# Fitting a nanobody to a charged and hydrophobic patch on an ArsR family regulator

A protein surface that mixes charged groups with small hydrophobic patches poses a difficult chemical problem. A binder must cover the nonpolar parts while replacing the hydrogen bonds to water that it strips from the polar ones. The target here, an ArsR family transcriptional regulator from Alphaproteobacteria, presented such a surface across its helices, strands and loops. No experiment supports the structures or binding outcomes below; all are computed predictions.

Target sequence: MDKIFKALASEPRRRILHYLATEPMTVGEIADNFEMTMPSISKHLAVLREAELVREQKHGQYMLYSLMADRLTGQLYAFLSEFCPDARALVETRRNRRGRTRATAVAKPDQSAPAQ

Starting nanobody sequence: QVQLQESGGGLVQAGGSLRLSCAVSGSISSFNGMGWYRQAPGKQREFVASILSDGVTFYRDSVKGRFTISRDNAKNTVYLQMNSLKPEDTAVYYCNAQKFTDPDGSTRVRYWGQGTQVTVSS

In silico complex, binder last:
Amino acid sequence: MDKIFKALASEPRRRILHYLATEPMTVGEIADNFEMTMPSISKHLAVLREAELVREQKHGQYMLYSLMADRLTGQLYAFLSEFCPDARALVETRRNRRGRTRATAVAKPDQSAPAQ
Amino acid sequence: QVQLQESGGGLVQAGGSLRLSCAVSGSISSFNGMGWYRQAPGKQREFVASILSDGVTFYRDSVKGRFTISRDNAKNTVYLQMNSLKPEDTAVYYCNAQKFTDPDGSTRVRYWGQGTQVTVSS
Repeated sequence: MDKIFKALASEPRRRILHYLATEPMTVGEIADNFEMTMPSISKHLAVLREAELVREQKHGQYMLYSLMADRLTGQLYAFLSEFCPDARALVETRRNRRGRTRATAVAKPDQSAPAQ
Repeated sequence: QVQLQESGGGLVQAGGSLRLSCAVSGSISSFNGMGWYRQAPGKQREFVASILSDGVTFYRDSVKGRFTISRDNAKNTVYLQMNSLKPEDTAVYYCNAQKFTDPDGSTRVRYWGQGTQVTVSS
């Protein structure tokens, strides 16, 4: 959790995540969008990679970075659920909806529903 | 001289499926990746899915789990299987081929097809 908050505390890193939400990019492409040097972008990407918010993949002579959106949203919702019952309910709803669409809705969540 | 031709679009009811095809004139293996983009009226063209020459795939979050990109190198064709279609998937879908042209990878040239209309009625 500390690595995620450190990673998100930087405005340039939040902008990098925004660009990677549209498509995977090389360091050079990211740097051109920010008018920052490639070494500066590489330092930011290292922080994001250590936080597991981006994935790097070698493709020939190029390194492509992509957003790990499911990890980002999952980590933030898990954190909020520790402190807010409404966020905990939202996390359960998102997990159940995702499970129905991806796992062919094997189990119904009403077995764990609280007594009204 | 690269030509891309999309096909397989059409009208489909919500919840339905379509498979888009993109035939490439020339060798599909000469590109670093192939992708699908879409553009709804009055909106910017947006990324949908891509497949790299090593088989790695990327998806826009809103289509992940519903759409599958694949390729057939022998037929020089890329496919987009679209399942559980929603009205918000309505757009012109464009195929593209991608090639990095400089040593540091800062420039990616994209070759676009003509587009194929996908309309999802509710």

Residues are numbered sequentially along each chain, without an antibody numbering scheme. All edits were in the nanobody's binding loops, CDR1 to CDR3. Each mutant was made from, and compared with, the best design so far, called the baseline. The first baseline had no reliably modelled position on the target.

Mutant 1. The edit p.Arg110Thr, in CDR3, was predicted to be deleterious and was discarded. It exchanged a long cationic side chain for a short neutral one. Neither design docked convincingly, so no particular contact could be blamed.

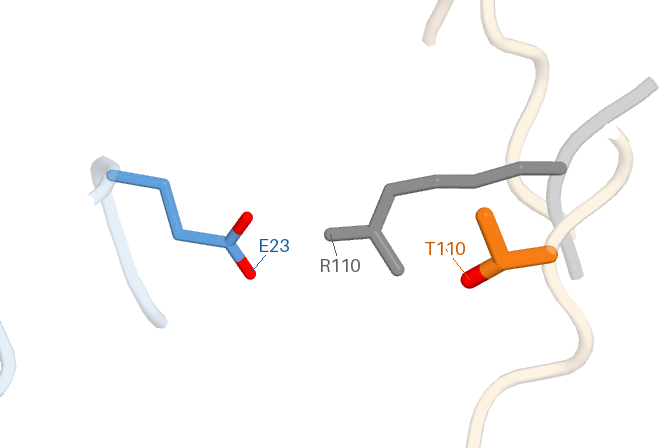
The p.Arg110Thr edit near target Glu23, with the old side chain in gray, the new one in orange and the target's residues in blue. These views use one predicted model apiece and draw its polar contacts as dashes; the text follows the consensus of the predictions, so the two can differ.

Mutant 2. Also in CDR3, p.Arg108Gln was predicted to be deleterious. Glutamine retained hydrogen-bonding groups but gave up the positive charge. The placement remained uncertain, leaving the result without a structural explanation, and Arg108 stayed.

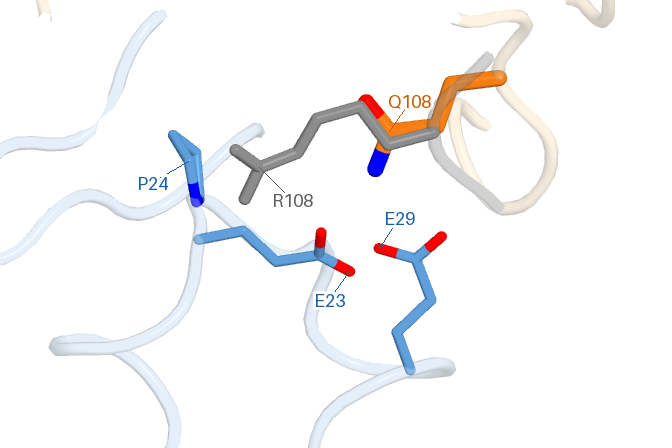
The p.Arg108Gln edit with target Glu23, Pro24 and Glu29, the old binder overlaid on the new pose.

Mutant 3. For p.Phe58Ser, in CDR2, the prediction was deleterious. Replacing an aromatic ring with a small hydroxyl side chain removed potential packing surface, although no dependable complex showed what the ring might have covered. The baseline kept its phenylalanine.

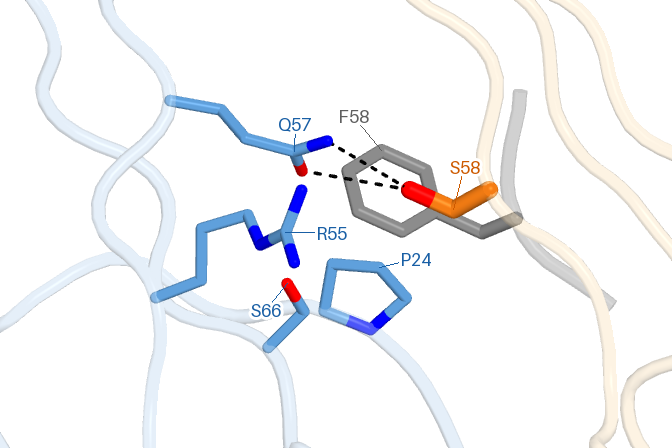
The p.Phe58Ser edit with target Pro24, Arg55, Gln57 and Ser66.

Mutant 4. The CDR2 edits p.Ser53Lys and p.Asp54Lys were together predicted to be deleterious, and both were dropped. They made the loop considerably more positive, but the docking stayed unresolved and their effects could not be separated.

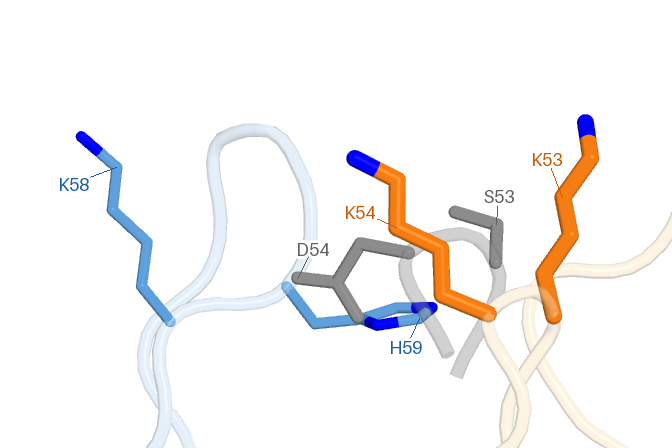
The p.Ser53Lys and p.Asp54Lys edits with target Lys58 and His59.

Mutant 5. Combining p.Ser53Thr in CDR2 with p.Arg108Leu in CDR3 was predicted to be deleterious. One edit added a methyl group, and the other traded a charge for hydrocarbon. There were still no trustworthy contacts to interpret, and the baseline stood.

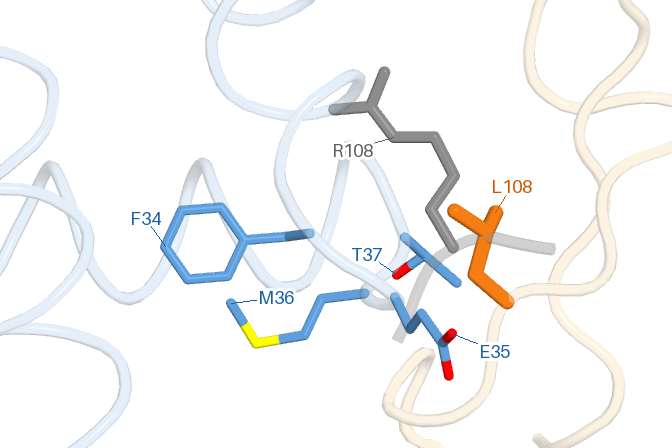
The p.Arg108Leu edit with target Phe34, Glu35, Met36 and Thr37, the old binder overlaid on the new pose.

Mutant 6. The pair p.Val56Ile in CDR2 and p.Phe100Tyr in CDR3 was predicted to be neutral. These conservative changes, an extra carbon and a ring hydroxyl, left the nanobody without a defined placement. Neither was retained.

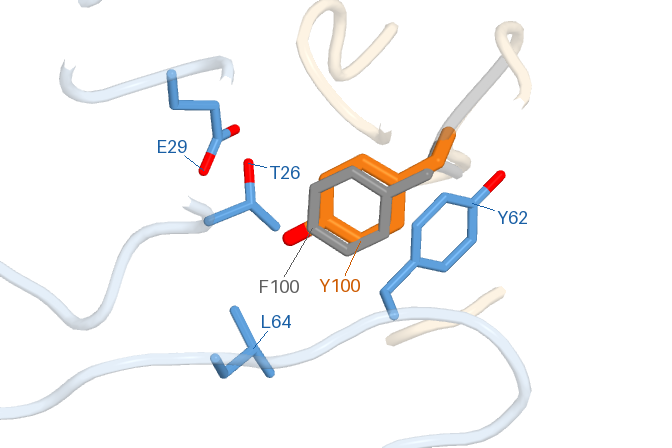
The p.Phe100Tyr edit with target Thr26, Glu29, Tyr62 and Leu64, the old binder overlaid on the new pose.

Mutant 7. Together, p.Asn32Asp in CDR1 and p.Gly105Ser in CDR3 were predicted to be beneficial, and this mutant became the baseline. A credible complex now appeared, in which binder Asp32 grazed target His59 and binder Ser105 lay lightly against target Thr26 and Gly28. A carboxylate is a plausible partner for histidine, but such faint contacts did not establish which edit mattered.

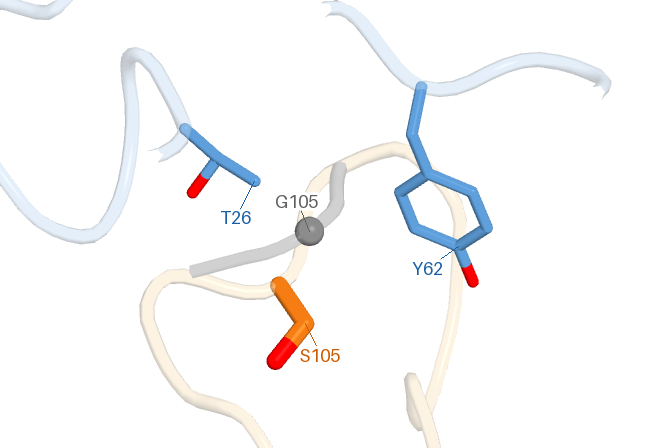
The p.Gly105Ser edit with target Thr26 and Tyr62.

Mutant 8. The CDR3 edit p.Arg108Lys was predicted to be strongly deleterious and was rejected. Binder Arg108 had formed a salt bridge with target Glu29 and a hydrogen bond to the backbone of target Pro24, while its own backbone also hydrogen-bonded to Glu29. With lysine, the complex could no longer be placed reliably. Charge alone was apparently insufficient: arginine's broad guanidinium group can serve several acceptors in a geometry that lysine's single amino group cannot copy.

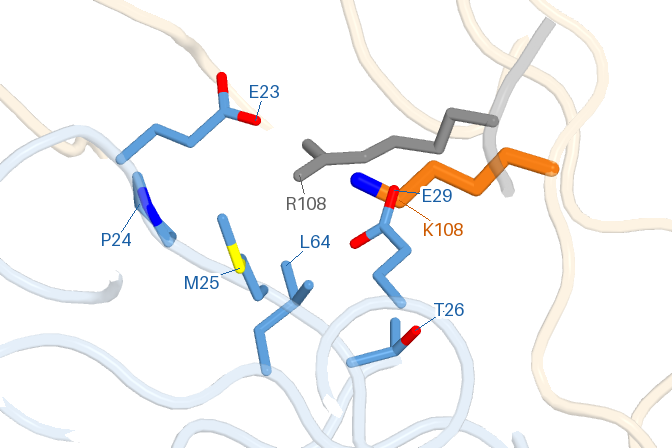
The p.Arg108Lys edit with target Glu23, Pro24, Met25, Thr26, Glu29 and Leu64.

Mutant 9. With p.Asp32Ile in CDR1 and p.Pro103Tyr in CDR3, the prediction was strongly deleterious, so the baseline was unchanged. Binder Asp32 had brushed target His59, and binder Pro103 had rested against target Gln61; the mutant had no dependable docking. Losing the carboxylate, losing proline's backbone restraint or adding bulk could each have contributed.

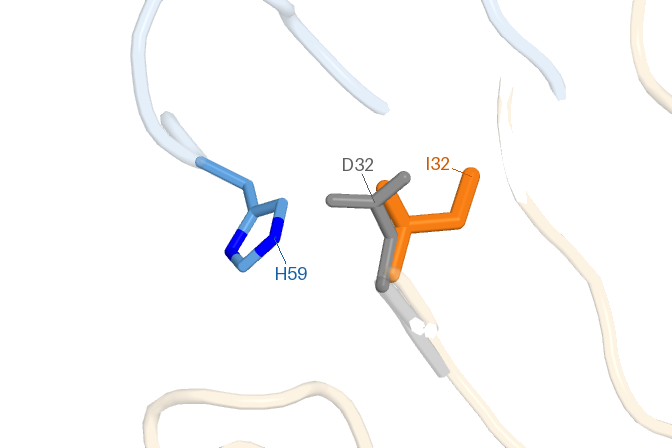
The p.Asp32Ile edit near target His59, the mutant overlaid on the earlier pose.

Mutant 10. The CDR2 edit p.Asp54Glu was predicted to be beneficial and was carried forward. Like the aspartate before it, binder Glu54 lay against target His59 and hydrogen-bonded to it. The nanobody shifted, and binder Ser53 lost its own hydrogen bond to that histidine. The extra methylene may have let the carboxylate reach its partner from a more comfortable overall position.

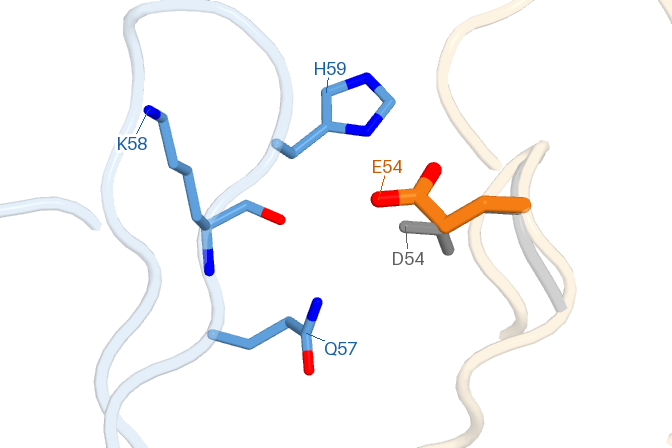
The p.Asp54Glu edit with target Gln57, Lys58 and His59, the old binder overlaid on the new pose.

Mutant 11. In CDR3, p.Asp102Ile was predicted to be neutral and was not adopted. Binder Asp102 had only skimmed target Tyr62, whereas Ile102 made a backbone hydrogen bond with it. As the nanobody moved, binder Arg108 also gained a backbone hydrogen bond with target Glu29. Additional hydrogen bonds thus did not guarantee a better prediction.

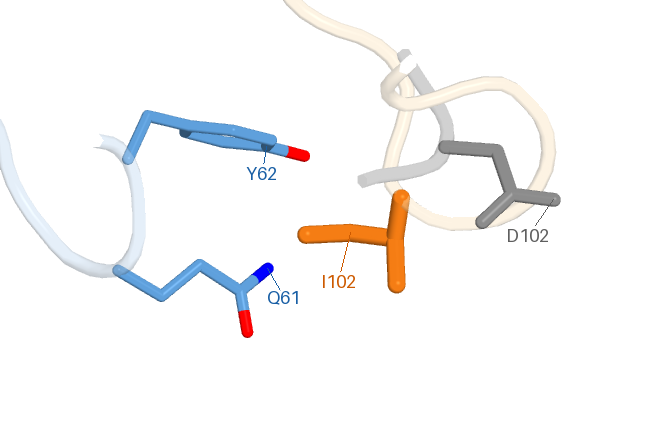
The p.Asp102Ile edit with target Gln61 and Tyr62, the old binder overlaid on the new pose.

Mutant 12. On its own, p.Asp32Leu in CDR1 was predicted to be strongly deleterious, and the aspartate stayed. In this baseline, binder Asp32 both pressed against target His59 and hydrogen-bonded to it. Leucine has a similar branched shape but no side-chain acceptor, and with it the defined complex disappeared. This suggested a need for polar recognition of the histidine, consistent with mutant 9.

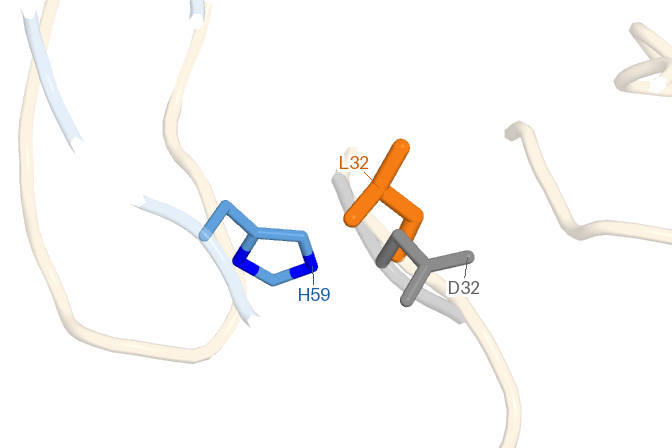
The p.Asp32Leu edit near target His59, the mutant overlaid on the earlier pose.

Mutant 13. The CDR3 edits p.Asp102Gly and p.Asp104Tyr were jointly predicted to be neutral, leaving the baseline in place. Binder Gly102 replaced a glancing contact with target Tyr62 by a backbone hydrogen bond, and binder Tyr104 packed against target Met38, which the aspartate had hardly reached. In the shifted complex, binder Ser105 gained a backbone hydrogen bond with target Thr26 and leaned on Tyr62, while binder Pro103 left target Gln61. These gains and losses may have cancelled.

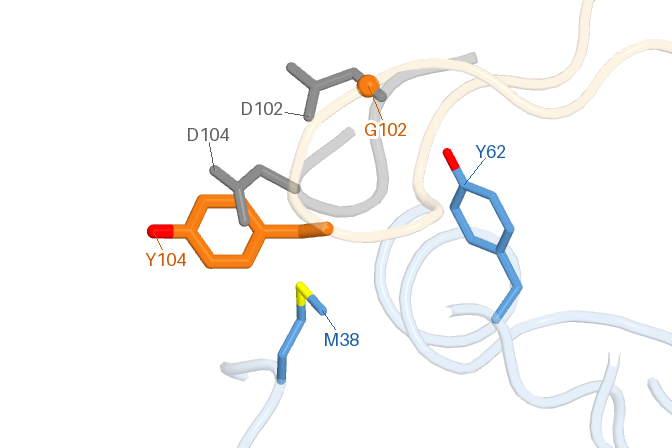
The p.Asp102Gly and p.Asp104Tyr edits with target Met38 and Tyr62.

Mutant 14. Pairing p.Phe58Tyr in CDR2 with p.Asp104Ala in CDR3 was predicted to be deleterious, and neither edit was kept. Binder Phe58 had covered target Pro24, Gln57, Leu64 and Ser66; tyrosine retained all but Gln57. Binder position 104 remained at the fringe of target Met38. The nanobody shifted, and its Phe100 lost contact with target Leu64. The added hydroxyl may have disturbed the aromatic packing, although it was not tested alone.

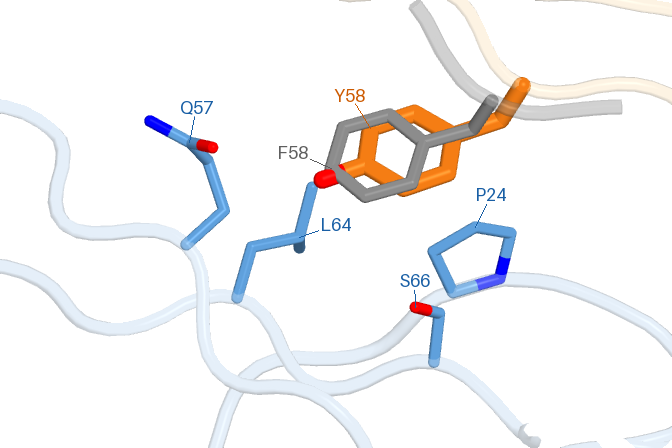
The p.Phe58Tyr edit with target Pro24, Gln57, Leu64 and Ser66.

Mutant 15. The combination of p.Gly33Ala in CDR1 and p.Ser105Gly in CDR3 was predicted to be beneficial and gave the next baseline. Binder position 33 had no persistent target contact before or after. Binder Ser105 had just reached target Gly28, whereas the restored glycine made a backbone hydrogen bond with target Thr26. The nanobody resettled, bringing its Phe58, Asp104 and Arg108 against target Arg55, Met38 and Glu29, respectively, while its Pro103 left target Gln61. Alanine may have steadied CDR1, or glycine may have eased the CDR3 turn; the pair could not be disentangled.

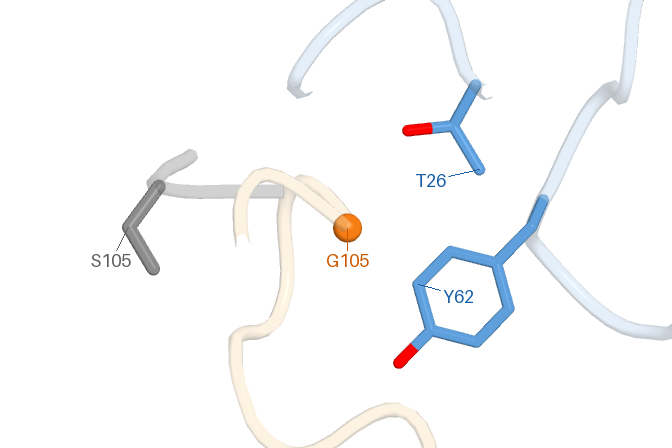
The p.Ser105Gly edit with target Thr26 and Tyr62, the old binder overlaid on the new pose.

Mutant 16. A neutral effect was predicted for p.Asp104Ser in CDR3. Binder Ser104 sat against target Met38 as the aspartate had, suggesting that this contact did not need a negative charge. The baseline retained Asp104.

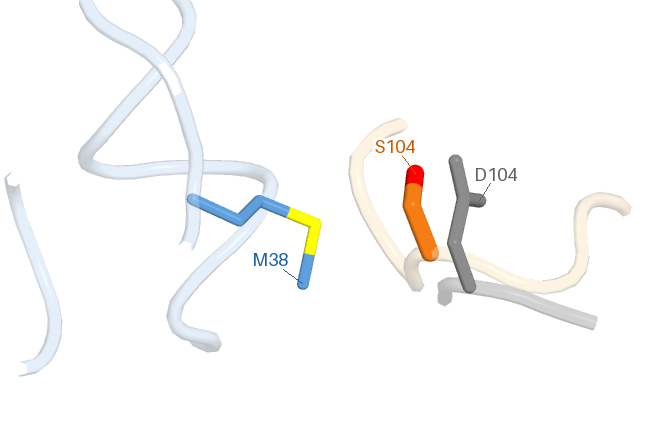
The p.Asp104Ser edit with target Met38.

Mutant 17. At the same CDR3 position, p.Asp104Gly was predicted to be neutral and was set aside. Packing against target Met38 gave way to slight contacts with target Gly28, Met38 and Tyr62. Since the whole side chain could go at no clear cost, it probably contributed little.

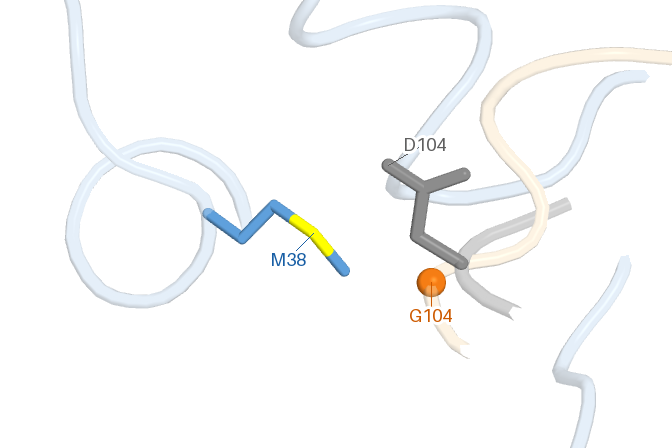
The p.Asp104Gly edit with target Met38.

Mutant 18. Made alone, the CDR3 edit p.Asp102Gly was predicted to be beneficial and entered the baseline. Binder position 102 lost the backbone hydrogen bond it now had with target Tyr62, keeping only a light touch. However, the complex shifted, and binder Phe100 and Asp104 gained backbone hydrogen bonds with target Tyr62 and Thr26, respectively, while binder Leu52 left target Leu64. Glycine's flexibility may have helped its neighbors settle. Any such advantage seemed to depend on context, since the same edit had been part of neutral mutant 13.

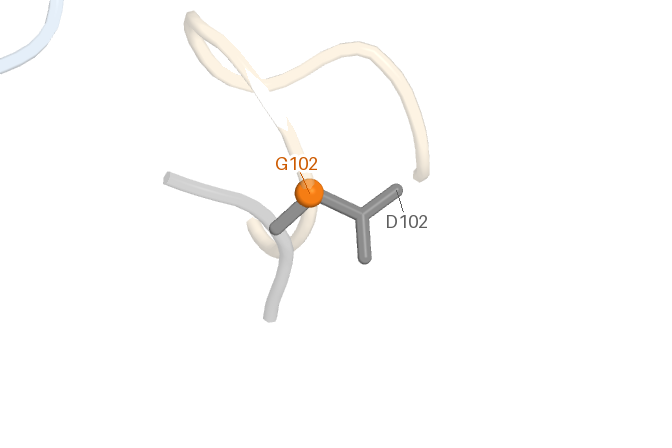
The p.Asp102Gly edit, with no target residue close enough to be drawn.

Mutant 19. The CDR2 edit p.Glu54Tyr was predicted to be strongly deleterious and was discarded. Binder Tyr54 still lay against target His59 but lacked the glutamate's hydrogen bond. Binder Asp32 gained a backbone hydrogen bond with His59, and binder Leu52 returned to target Leu64. Meanwhile, the framework's Tyr37 lost its packing with target Glu23, and its Asp61 left target Ala69 and the like-charged Asp70. The ring was apparently a poor substitute for a carboxylate beside the histidine.

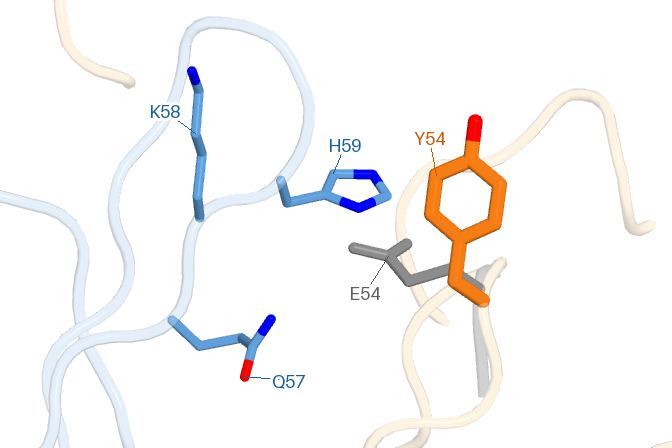
The p.Glu54Tyr edit with target Gln57, Lys58 and His59.

The best design overall was mutant 18, which carried p.Asn32Asp, p.Gly33Ala, p.Asp54Glu and p.Asp102Gly. It was predicted to be far better than the starting nanobody, and its interface was modelled with confidence.

Final nanobody sequence: QVQLQESGGGLVQAGGSLRLSCAVSGSISSFDAMGWYRQAPGKQREFVASILSEGVTFYRDSVKGRFTISRDNAKNTVYLQMNSLKPEDTAVYYCNAQKFTGPDGSTRVRYWGQGTQVTVSS

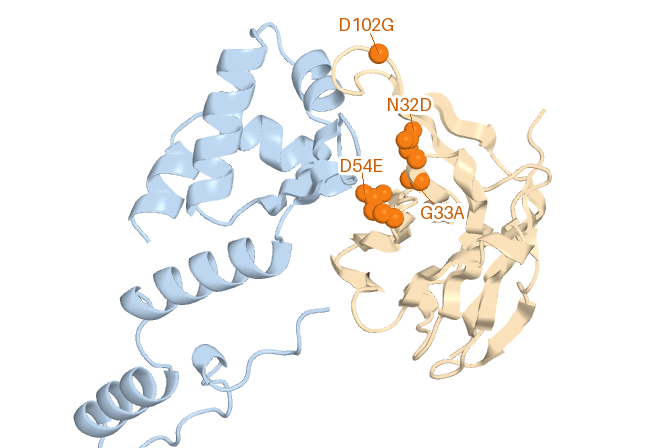
The whole final complex, with the target in pale blue, the binder in pale orange and the side chains that differ from the start as orange spheres.

What did this target want from a binder? Around target His59, the predictions favored carboxylates at binder positions 32 and 54, both hydrogen-bonded to the histidine, with glutamate preferred to aspartate at 54. At the acidic patch, they favored arginines. Binder Arg108 formed salt bridges with target Glu23 and Glu29 and hydrogen-bonded to the Pro24 backbone, while binder Arg110 also paired with Glu23.

Aromatic rings supplied much of the modelled packing. Binder Phe58 covered target Pro24, Arg55, Gln57 and Ser66, and binder Phe100 lay among target Thr26, His59, Tyr62 and Leu64. The framework's Tyr37 and Phe47 met the target's loop at Glu23 and Pro24, although neither was varied. The tip of CDR3 hydrogen-bonded to target Thr26 and Gly28 through its backbone. Here the best design had glycines at binder positions 102 and 105, and position 104 tolerated serine or glycine.

The predictions argued against an aliphatic side chain at binder position 32, tyrosine at 54, serine at 58 and threonine at 110. Above all at 108, they favored keeping arginine, for which even lysine was no substitute.